# Changing a 64-residue minibinder against a general stress protein

The target is a general stress protein from the Terrabacteria group, and the sequence shown may be only one domain of it.

Target sequence: MVTRSTFTPVADGDALDALWERSGAEPVVLFKHDPFCSISLVAYQEVANLGRDVAVVDVARAKALAKDVAKRTGVRHESPQVIVLRDGAAAWDASHWDITANAIADALADGPATP

Starting design: QFSFEEAYRNPKGRRRLLAFFRENFEEYVAALLEEYGNSPEVRRFIREMERWRRILLAEEAAAQ

Structure prediction before any mutation:
């Protein structure tokens, strides 16, 4: 069974800062996951199949971090939610049933959107 | 709150949930216990996951 994603918990605002900075060099997959939510388990399964590094915000515990993400990105908070960050901005997002491995992979393959 | 029934009613949700229970369940339960401890909330959610896991695996077996 193939390459699974590596999930790295986002512990605090400093970790978010590091991810935003990293997004200037390569796209970052940010997964807002509720460990006690069935729909979030479905999203978890999809995200686990990407075979990439994924930053995880535990929205059951880290509500302030989830709020900070929404503030930084301008993307309304949803749970579960995946955001692809590029150059400090949300290049793509999806929530709930729209979270699929294929959609995320497509978003990671896309170049910058035309403004 | 924890609407496994909602995920189950969606055919793609059901398929993905089955895949989760086959591929990630044991690791997920271990991580949940490590991170949150063995609280009543954690136990309730694990029991609910176990219930739905049995349902979905039994349906898969019956469909084979």
């Amino acid at each position: 069974m193939v390459t699974r994603s590596t999930f790295t918990p986002v512990a605090d605002g400093d970790a978010l800062d590091a991810l935003w900075e990293r997004s200037g060099a390569e796209p970052v997959v940010l997964f807002k996951h509720d460990p006690f939510c069935s729909i979030s388990l479905v999203a978890y399964q999809e995200v686990a199949n990407l075979g990439r590094d994924v930053a995880v915000v535990d929205v059951a515990r880290a509500k302030a971090l989830a709020k900070d993400v929404a503030k930084r990105t301008g993307v309304r908070h949803e749970s579960p939610q995946v955001i692809v960050l590029r150059d400090g901005a949300a290049a793509w997002d999806a929530s709930h049933w729209d979270i699929t491995a294929n959609a995320i992979a497509d978003a990671l393959a896309d170049g910058p959107a035309t403004p | 709150q924890f609407s496994f029934e909602e995920a189950y009613r969606n055919p793609k949700g059901r398929r993905r949930l089955l895949a989760f229970f086959r591929e990630n369940f044991e690791e997920y339960v271990a991580a949940l216990l490590e991170e949150y401890g063995n609280s009543p909330e954690v136990r309730r959610f694990i029991r609910e996951m176990e219930r739905w896991r049995r349902i979905l695996l039994a349906e898969e077996a019956a469909a084979q």

The binder is a minibinder of three helices. Its long second helix supplies most of the interface, lying along the target helix that runs from about Ser38 to Asn49. Binder residues Leu17, Phe20 and Tyr28 sit against target Leu41, with Val42 and Tyr44 close by. The loop at the binder's start and its first helix cover target Cys37, Ser38 and Trp97, while the third helix brings Val42, Phe45 and Met49 to target Phe36 and Leu41. Charged residues work at the edges: binder Arg16 pairs with target Glu46, Glu27 with Arg4, and Glu35 with Arg61.

Structures and binding effects here are all computed; they are plausible, but nothing has been measured. Each mutant is compared with the current lead, which is the starting design until a mutant replaces it.

## 1. A19Y

Position 19 is in helix 2, and the change swaps a very small side chain for a large aromatic one. When introduced into this binder, A19Y is predicted to impair binding to the target, by a wide margin. Ala19 rests against target Gln45; Tyr19 has no lasting contact with the target. Nearby, Glu23 loses its H-bond to Gln45 and Asn24 its contact with Tyr44, although Glu41 gains one with Phe36. The likely reason is size: a tyrosine probably does not fit where an alanine does. The starting design remains the current lead.

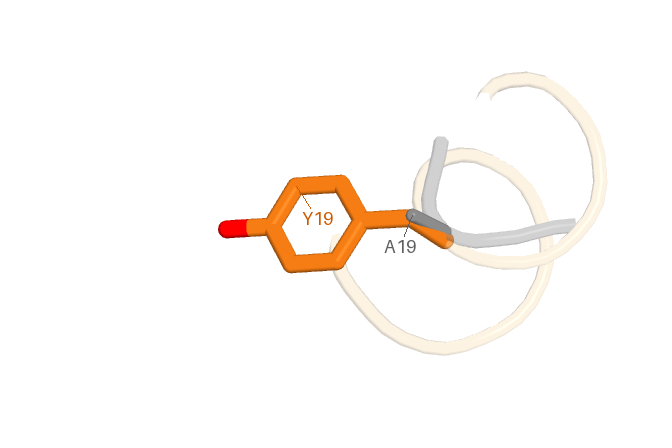
Close-up of A19Y, with the old side chain in gray and the new one in orange; target residues would be blue, but none is close enough to be drawn. Each close-up shows one of several predicted models, with close polar atoms joined by dashes; the text follows the consensus of the predictions, so the two can differ.

## 2. E23D

Glu23, one turn further along helix 2, becomes aspartate, which has the same charge on a shorter side chain. The predicted binding outcome for E23D, with the current lead as the point of comparison, is a loss. The contacts do not show why. Glu23 makes a backbone H-bond to target Arg4 and a side-chain H-bond to Gln45, and Asp23 makes both as well. The shorter reach may weaken them, but that is a guess. The lead is unchanged.

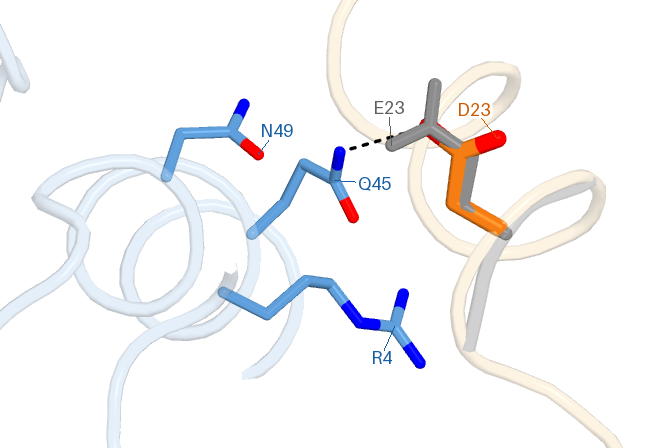
Close-up of E23D, with target residues Arg4, Gln45 and Asn49.

## 3. F20W

Phe20 sits mid-helix 2, and here one aromatic residue replaces another. For the F20W mutant, the predicted affinity shows a loss, and a large one. Phe20 lies against target Leu41, Tyr44 and Gln45, and its backbone H-bonds to Gln45. Trp20 keeps Leu41 and Gln45 and adds a side-chain H-bond to the backbone of Leu41, but gives up Tyr44 and the backbone H-bond. Around it, Leu17 loses Leu41, Ala19 loses Gln45, and Asn24 loses its H-bond to Arg4. Tryptophan's extra bulk probably disturbs this close fit. The lead stays as it was.

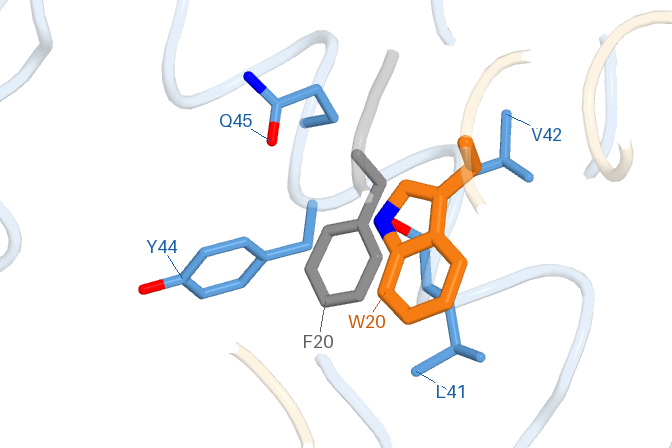
Close-up of F20W, with target residues Leu41, Val42, Tyr44 and Gln45.

## 4. A19V + Y36V

Two helix 2 positions become valine: Ala19, in the middle, and Tyr36, near the end. The predicted affinity of A19V + Y36V is flagged down, far below the current lead. Val19 still touches target Gln45. Tyr36 has more to lose: it rests against Pro35, Phe36 and Arg61 and H-bonds to Asp58, whereas Val36 keeps only Phe36. Valine has no polar group with which to replace the H-bond to Asp58, which may account for part of the drop. Leu17 also loses Leu41, and Phe20 and Asn24 both lose Tyr44, while Arg16 gains an H-bond to the backbone of Ile99. The two changes are not separated, and neither is kept.

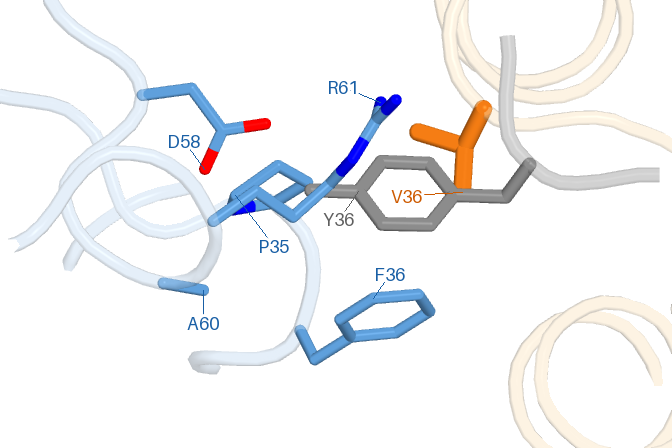
Close-up of Y36V, with target residues Pro35, Phe36, Asp58, Ala60 and Arg61.

## 5. F20P + Y28R

Two aromatic residues of helix 2 are replaced, one by proline and the other by arginine. In the event of F20P + Y28R, affinity for the target will probably decrease, and sharply. Phe20 covers target Leu41, Tyr44 and Gln45. Tyr28 lies against His33, Pro35, Leu41 and Tyr44, with H-bonds to His33 and to the backbone of Pro35. The modelled complex for the mutant is too uncertain to say what replaces any of this. Proline tends to disrupt helices, which may contribute, but the share due to arginine cannot be told apart. The lead does not change.

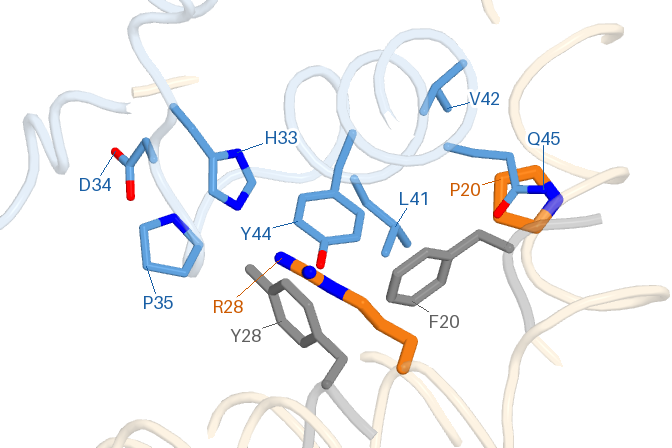
Close-up of F20P + Y28R, with target residues His33, Asp34, Pro35, Leu41, Val42, Tyr44 and Gln45.

## 6. E6K + E23P

Glu6 in helix 1 becomes lysine, and Glu23 in helix 2 becomes proline. When introduced into this binder, E6K + E23P is predicted to impair binding to the target. Glu6 only grazes target Trp97, and Lys6 has no stable contact, so little is lost there. Glu23 is H-bonded to Arg4 and Gln45; Pro23 merely brushes Gln45. Ala19 loses Gln45, Asn24 loses Tyr44 and Tyr28 loses His33, against one new H-bond from Arg16 to the backbone of Ile99. A proline inside a helix is again a plausible cause, though the pair is tested only together. The current lead is still the starting design.

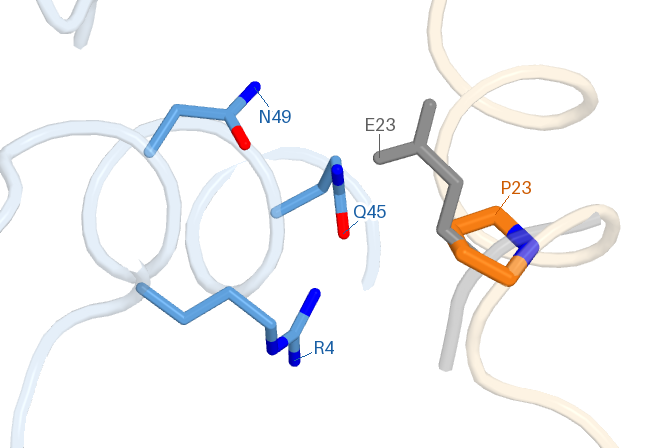
Close-up of E23P, with target residues Arg4, Gln45 and Asn49.

## 7. S3H

Ser3 lies in the loop before helix 1, and the change puts a larger, aromatic side chain there. The predicted binding outcome for S3H, with the current lead as the point of comparison, is a gain. The backbone H-bond from position 3 to target Ser38 is present before and after. What His3 adds is contact with Ile39, which serine does not reach. Phe2 also gains a backbone-to-backbone H-bond with Ser38, and Glu6 now touches Ile39. The larger side chain probably helps simply by covering more of the target. S3H becomes the current lead.

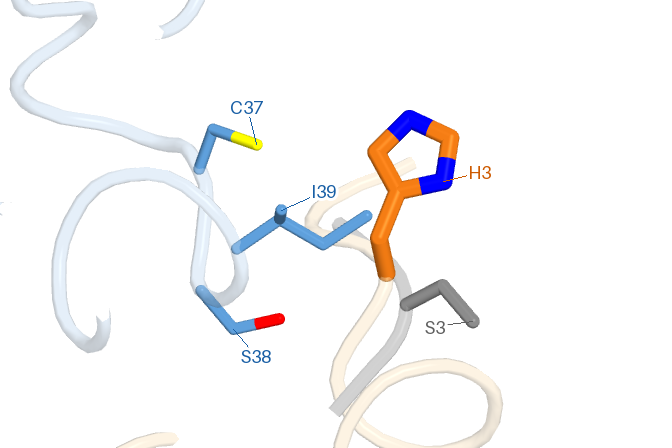
Close-up of S3H, with target residues Cys37, Ser38 and Ile39.

## 8. A7W

Ala7 is in helix 1, facing target Ser38 and Trp97, and becomes the largest of the natural side chains. For the A7W mutant, the predicted affinity shows a loss, again a large one. The local contacts suggest the opposite: Ala7 makes only slight contact with Ser38 and Trp97, while Trp7 lies against both and H-bonds to Ser38. Arg16 also gains an H-bond to the backbone of Ile99. The one listed loss is Glu6's contact with Ile39, which seems too small to explain the result. Crowding is possible, but the contacts do not show it. S3H stays the lead.

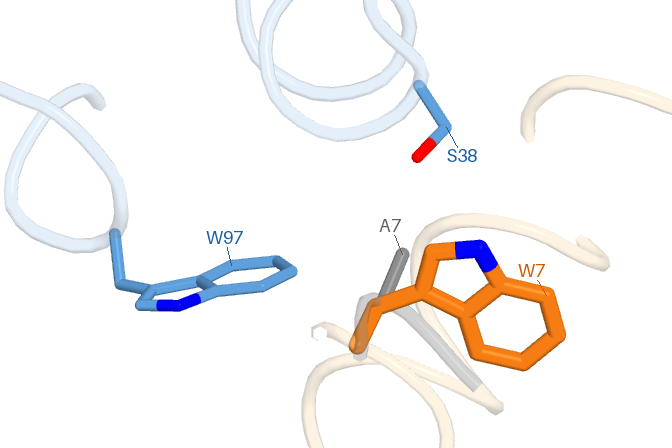
Close-up of A7W, with target residues Ser38 and Trp97.

## 9. E41R

Glu41 is in helix 3, near target Phe36, and the change reverses its charge. The predicted affinity of E41R is flagged up from the current lead. Glu41 barely meets Phe36, whereas Arg41 rests firmly against it, and no other contact changes. Arginine's longer side chain can cover more of an aromatic ring, which probably helps. The current lead now carries S3H and E41R.

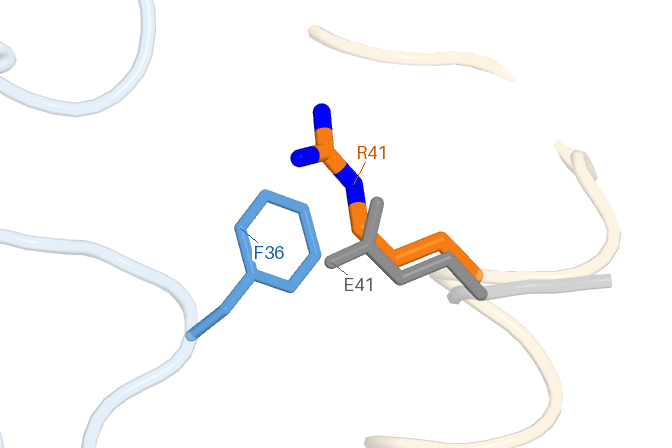
Close-up of E41R, with target residue Phe36.

## 10. F4Y + E35Q

Phe4 in helix 1 gains a hydroxyl, and Glu35 in helix 2 loses its charge. In the event of F4Y + E35Q, affinity for the target will probably decrease by a large amount. Tyr4 keeps every contact of Phe4: the backbone H-bond to target Ser38 and the packing against Ser38 and Leu41. Gln35 keeps its backbone H-bond to Arg61 but loses the salt bridge and side-chain contact, as expected for a neutral residue facing a positive one. Ala7 picks up Trp97. That points towards position 35, but a hydroxyl near Leu41 could also cost something, and the pair is not separated. The lead holds.

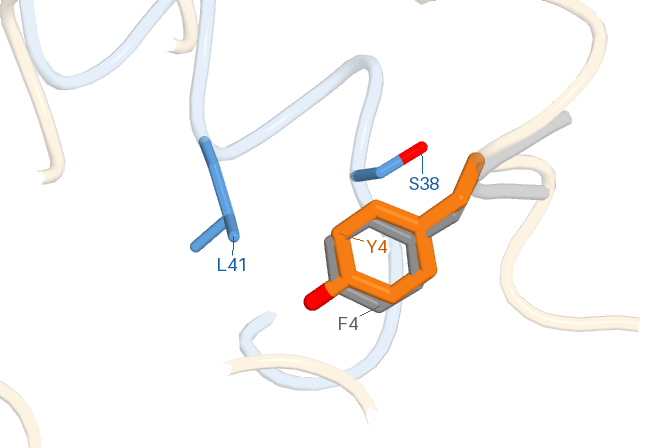
Close-up of F4Y, with target residues Ser38 and Leu41.

## 11. R16I + N24L

Two polar residues of helix 2, Arg16 and Asn24, become nonpolar. When introduced into this binder, R16I + N24L is predicted to improve binding to the target. Arg16 touches target Val42 and Glu46, with a salt bridge to Glu46 and an H-bond to the backbone of Trp97. Ile16 gives up both polar links and lies against Val42, Gln45 and Glu46. Asn24 trades its H-bonds to Arg4 and Gln45 for leucine's packing against Arg4, Tyr44 and Gln45. Lys12 now H-bonds to the backbone of Trp97. Nonpolar side chains may simply suit the surface around Val42 and Tyr44 better, though the changes are tested only as a pair. Both join the current lead.

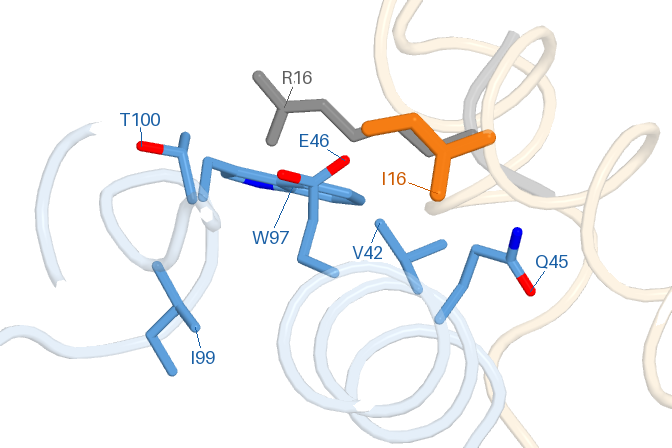
Close-up of R16I, with target residues Val42, Gln45, Glu46, Trp97, Ile99 and Thr100.

## 12. K12R

Lys12, near the start of helix 2, becomes arginine and keeps its positive charge. The predicted binding outcome for K12R, with the current lead as the point of comparison, is a wash. Lys12 H-bonds to the backbone of target Trp97; Arg12 does the same and also reaches the backbone of Ile99. Meanwhile Glu23 loses its backbone H-bond to Arg4, so a gain and a loss may cancel. The change is not carried forward.

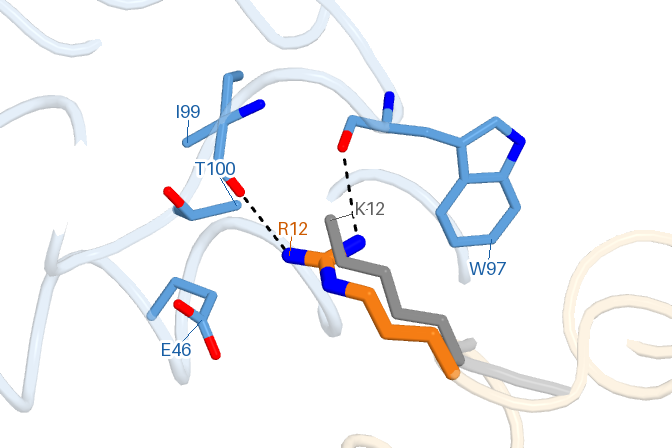
Close-up of K12R, with target residues Glu46, Trp97, Ile99 and Thr100.

## 13. F2A + M49D

Phe2, in the opening loop, is cut back to alanine, and Met49, in helix 3, becomes a charged aspartate. For the F2A + M49D mutant, the predicted affinity shows a loss, and a large one. Phe2 lies against target Phe36 and its backbone H-bonds to Ser38; Ala2 holds on to nothing. Met49 packs against Leu41, which Asp49 hardly meets. Phe4 and Leu17 also lose Leu41, and Phe45 loses Pro35, while Ala7 gains Trp97. Both changes remove nonpolar surface, a likely cost here, but their shares are unknown. The lead is unchanged.

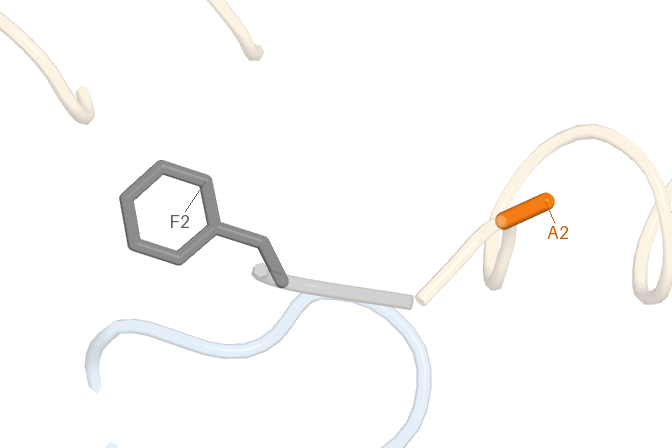
Close-up of F2A, with no target residue close enough to be drawn.

## 14. F4H

Phe4, in helix 1, becomes histidine, a smaller and more polar ring. The predicted affinity of F4H is flagged down, far below the current lead. Phe4 touches target Ser38 and Leu41 and makes a backbone H-bond to Ser38. His4 has a side-chain H-bond to Ser38 instead and loses Leu41. Phe2 and His3 each lose a backbone H-bond to Ser38, and Ala19 loses Gln45; new contacts from His3 to Cys37 and from Ala7 to Ser38 and Ile39 do not make up for this. A polar ring is probably a poorer partner for Leu41. The lead stands.

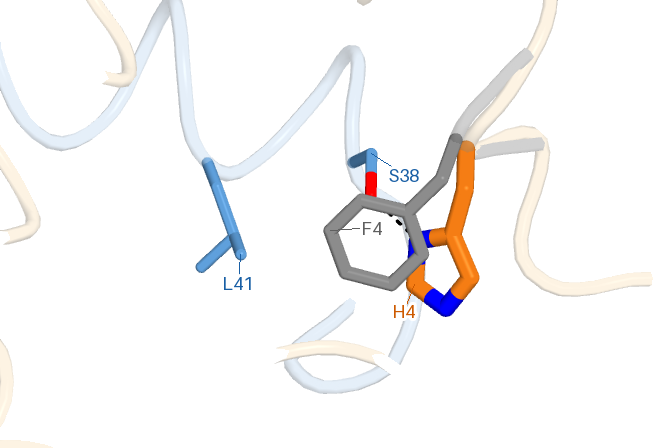
Close-up of F4H, with target residues Ser38 and Leu41.

## 15. F20Y + Y28I

In helix 2, Phe20 gains a hydroxyl while Tyr28 gives up its ring. In the event of F20Y + Y28I, affinity for the target will probably decrease, again by a large amount. Tyr20 keeps target Leu41 and Gln45 and H-bonds to the backbone of Leu41, but loses Tyr44. Ile28 keeps none of Tyr28's contacts with His33, Pro35, Leu41 and Tyr44. Phe4 loses Leu41, Lys12 its H-bond to Trp97 and Ile16 its contact with Gln45, while His3 gains Cys37 and Ala7 gains Trp97. Isoleucine cannot form side-chain H-bonds, which probably matters, but this pair does not isolate it. Neither change is kept.

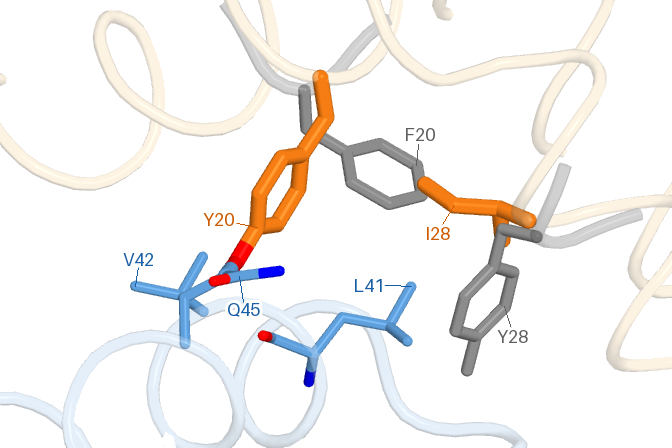
Close-up of F20Y + Y28I, with target residues Leu41, Val42 and Gln45.

## 16. Y28M

Tyr28 is changed alone, to a long, flexible, nonpolar side chain. When introduced into this binder, Y28M is predicted to impair binding to the target, by a wide margin. Met28 still touches target Leu41 but loses His33 and Tyr44, along with the H-bonds to His33 and to the backbone of Pro35. Leu17 loses Leu41, Phe20 loses Tyr44, and Glu23 loses its backbone H-bond to Arg4. Methionine is nonpolar enough for Leu41 but cannot replace tyrosine's H-bonds, the probable reason for the drop. The lead is not replaced.

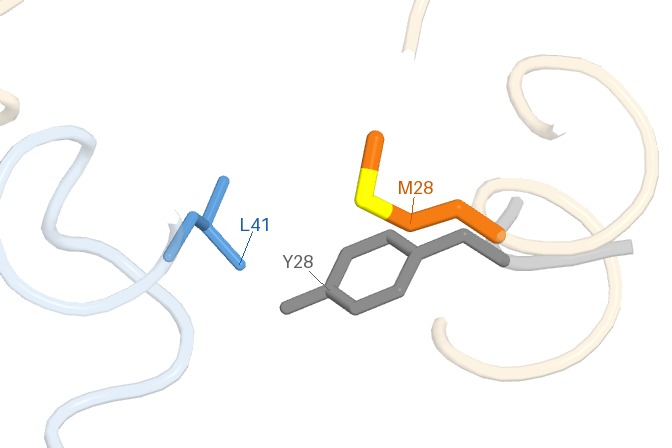
Close-up of Y28M, with target residue Leu41.

## The final design

The overall best is the lead from the eleventh mutant, carrying S3H, E41R, R16I and N24L. It is predicted to bind far better than the starting design, and its modelled interface is confident.

Final design: QFHFEEAYRNPKGRRILLAFFRELFEEYVAALLEEYGNSPRVRRFIREMERWRRILLAEEAAAQ

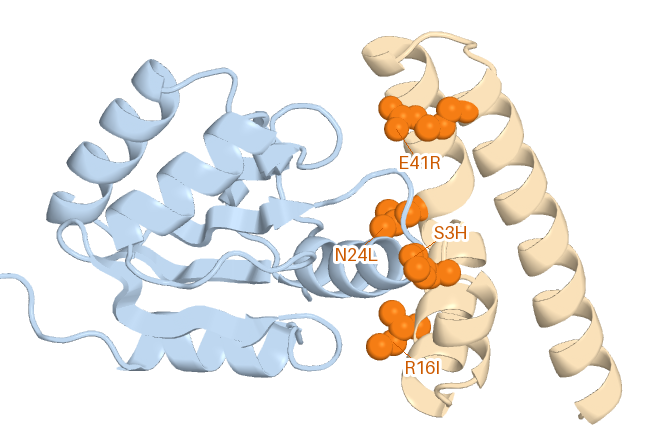
The whole final complex, with the target in pale blue, the binder in pale orange and the side chains that differ from the start as orange spheres.

## What this target wants from a binder

The predictions favor a nonpolar, partly aromatic binder face against target Phe36, Leu41, Val42 and Tyr44. Phe4 and Phe20 serve it best as phenylalanine: histidine at 4 and tryptophan at 20 each fail alone, and tyrosine fails at both, though only alongside other changes. Position 28 needs tyrosine, which combines a ring with H-bonds to His33 and Pro35; methionine alone is much worse, and arginine and isoleucine fail in pairs. Phe2, Tyr36 and Met49 also look worth keeping, on paired evidence only.

Near Val42 and Tyr44, isoleucine at 16 and leucine at 24 are favored together over polar residues. At the rim, histidine at 3 and arginine at 41 add useful cover over Ile39 and Phe36, and position 12 accepts either lysine or arginine. Glutamate is the safer choice at 23, and probably at 35, facing Arg61.

What to avoid is bulk where the binder comes close, as with tyrosine at 19 or tryptophan at 7, and probably proline within helix 2. New contacts alone are a poor guide: tryptophan at 7 gains several and is still predicted to bind far less well.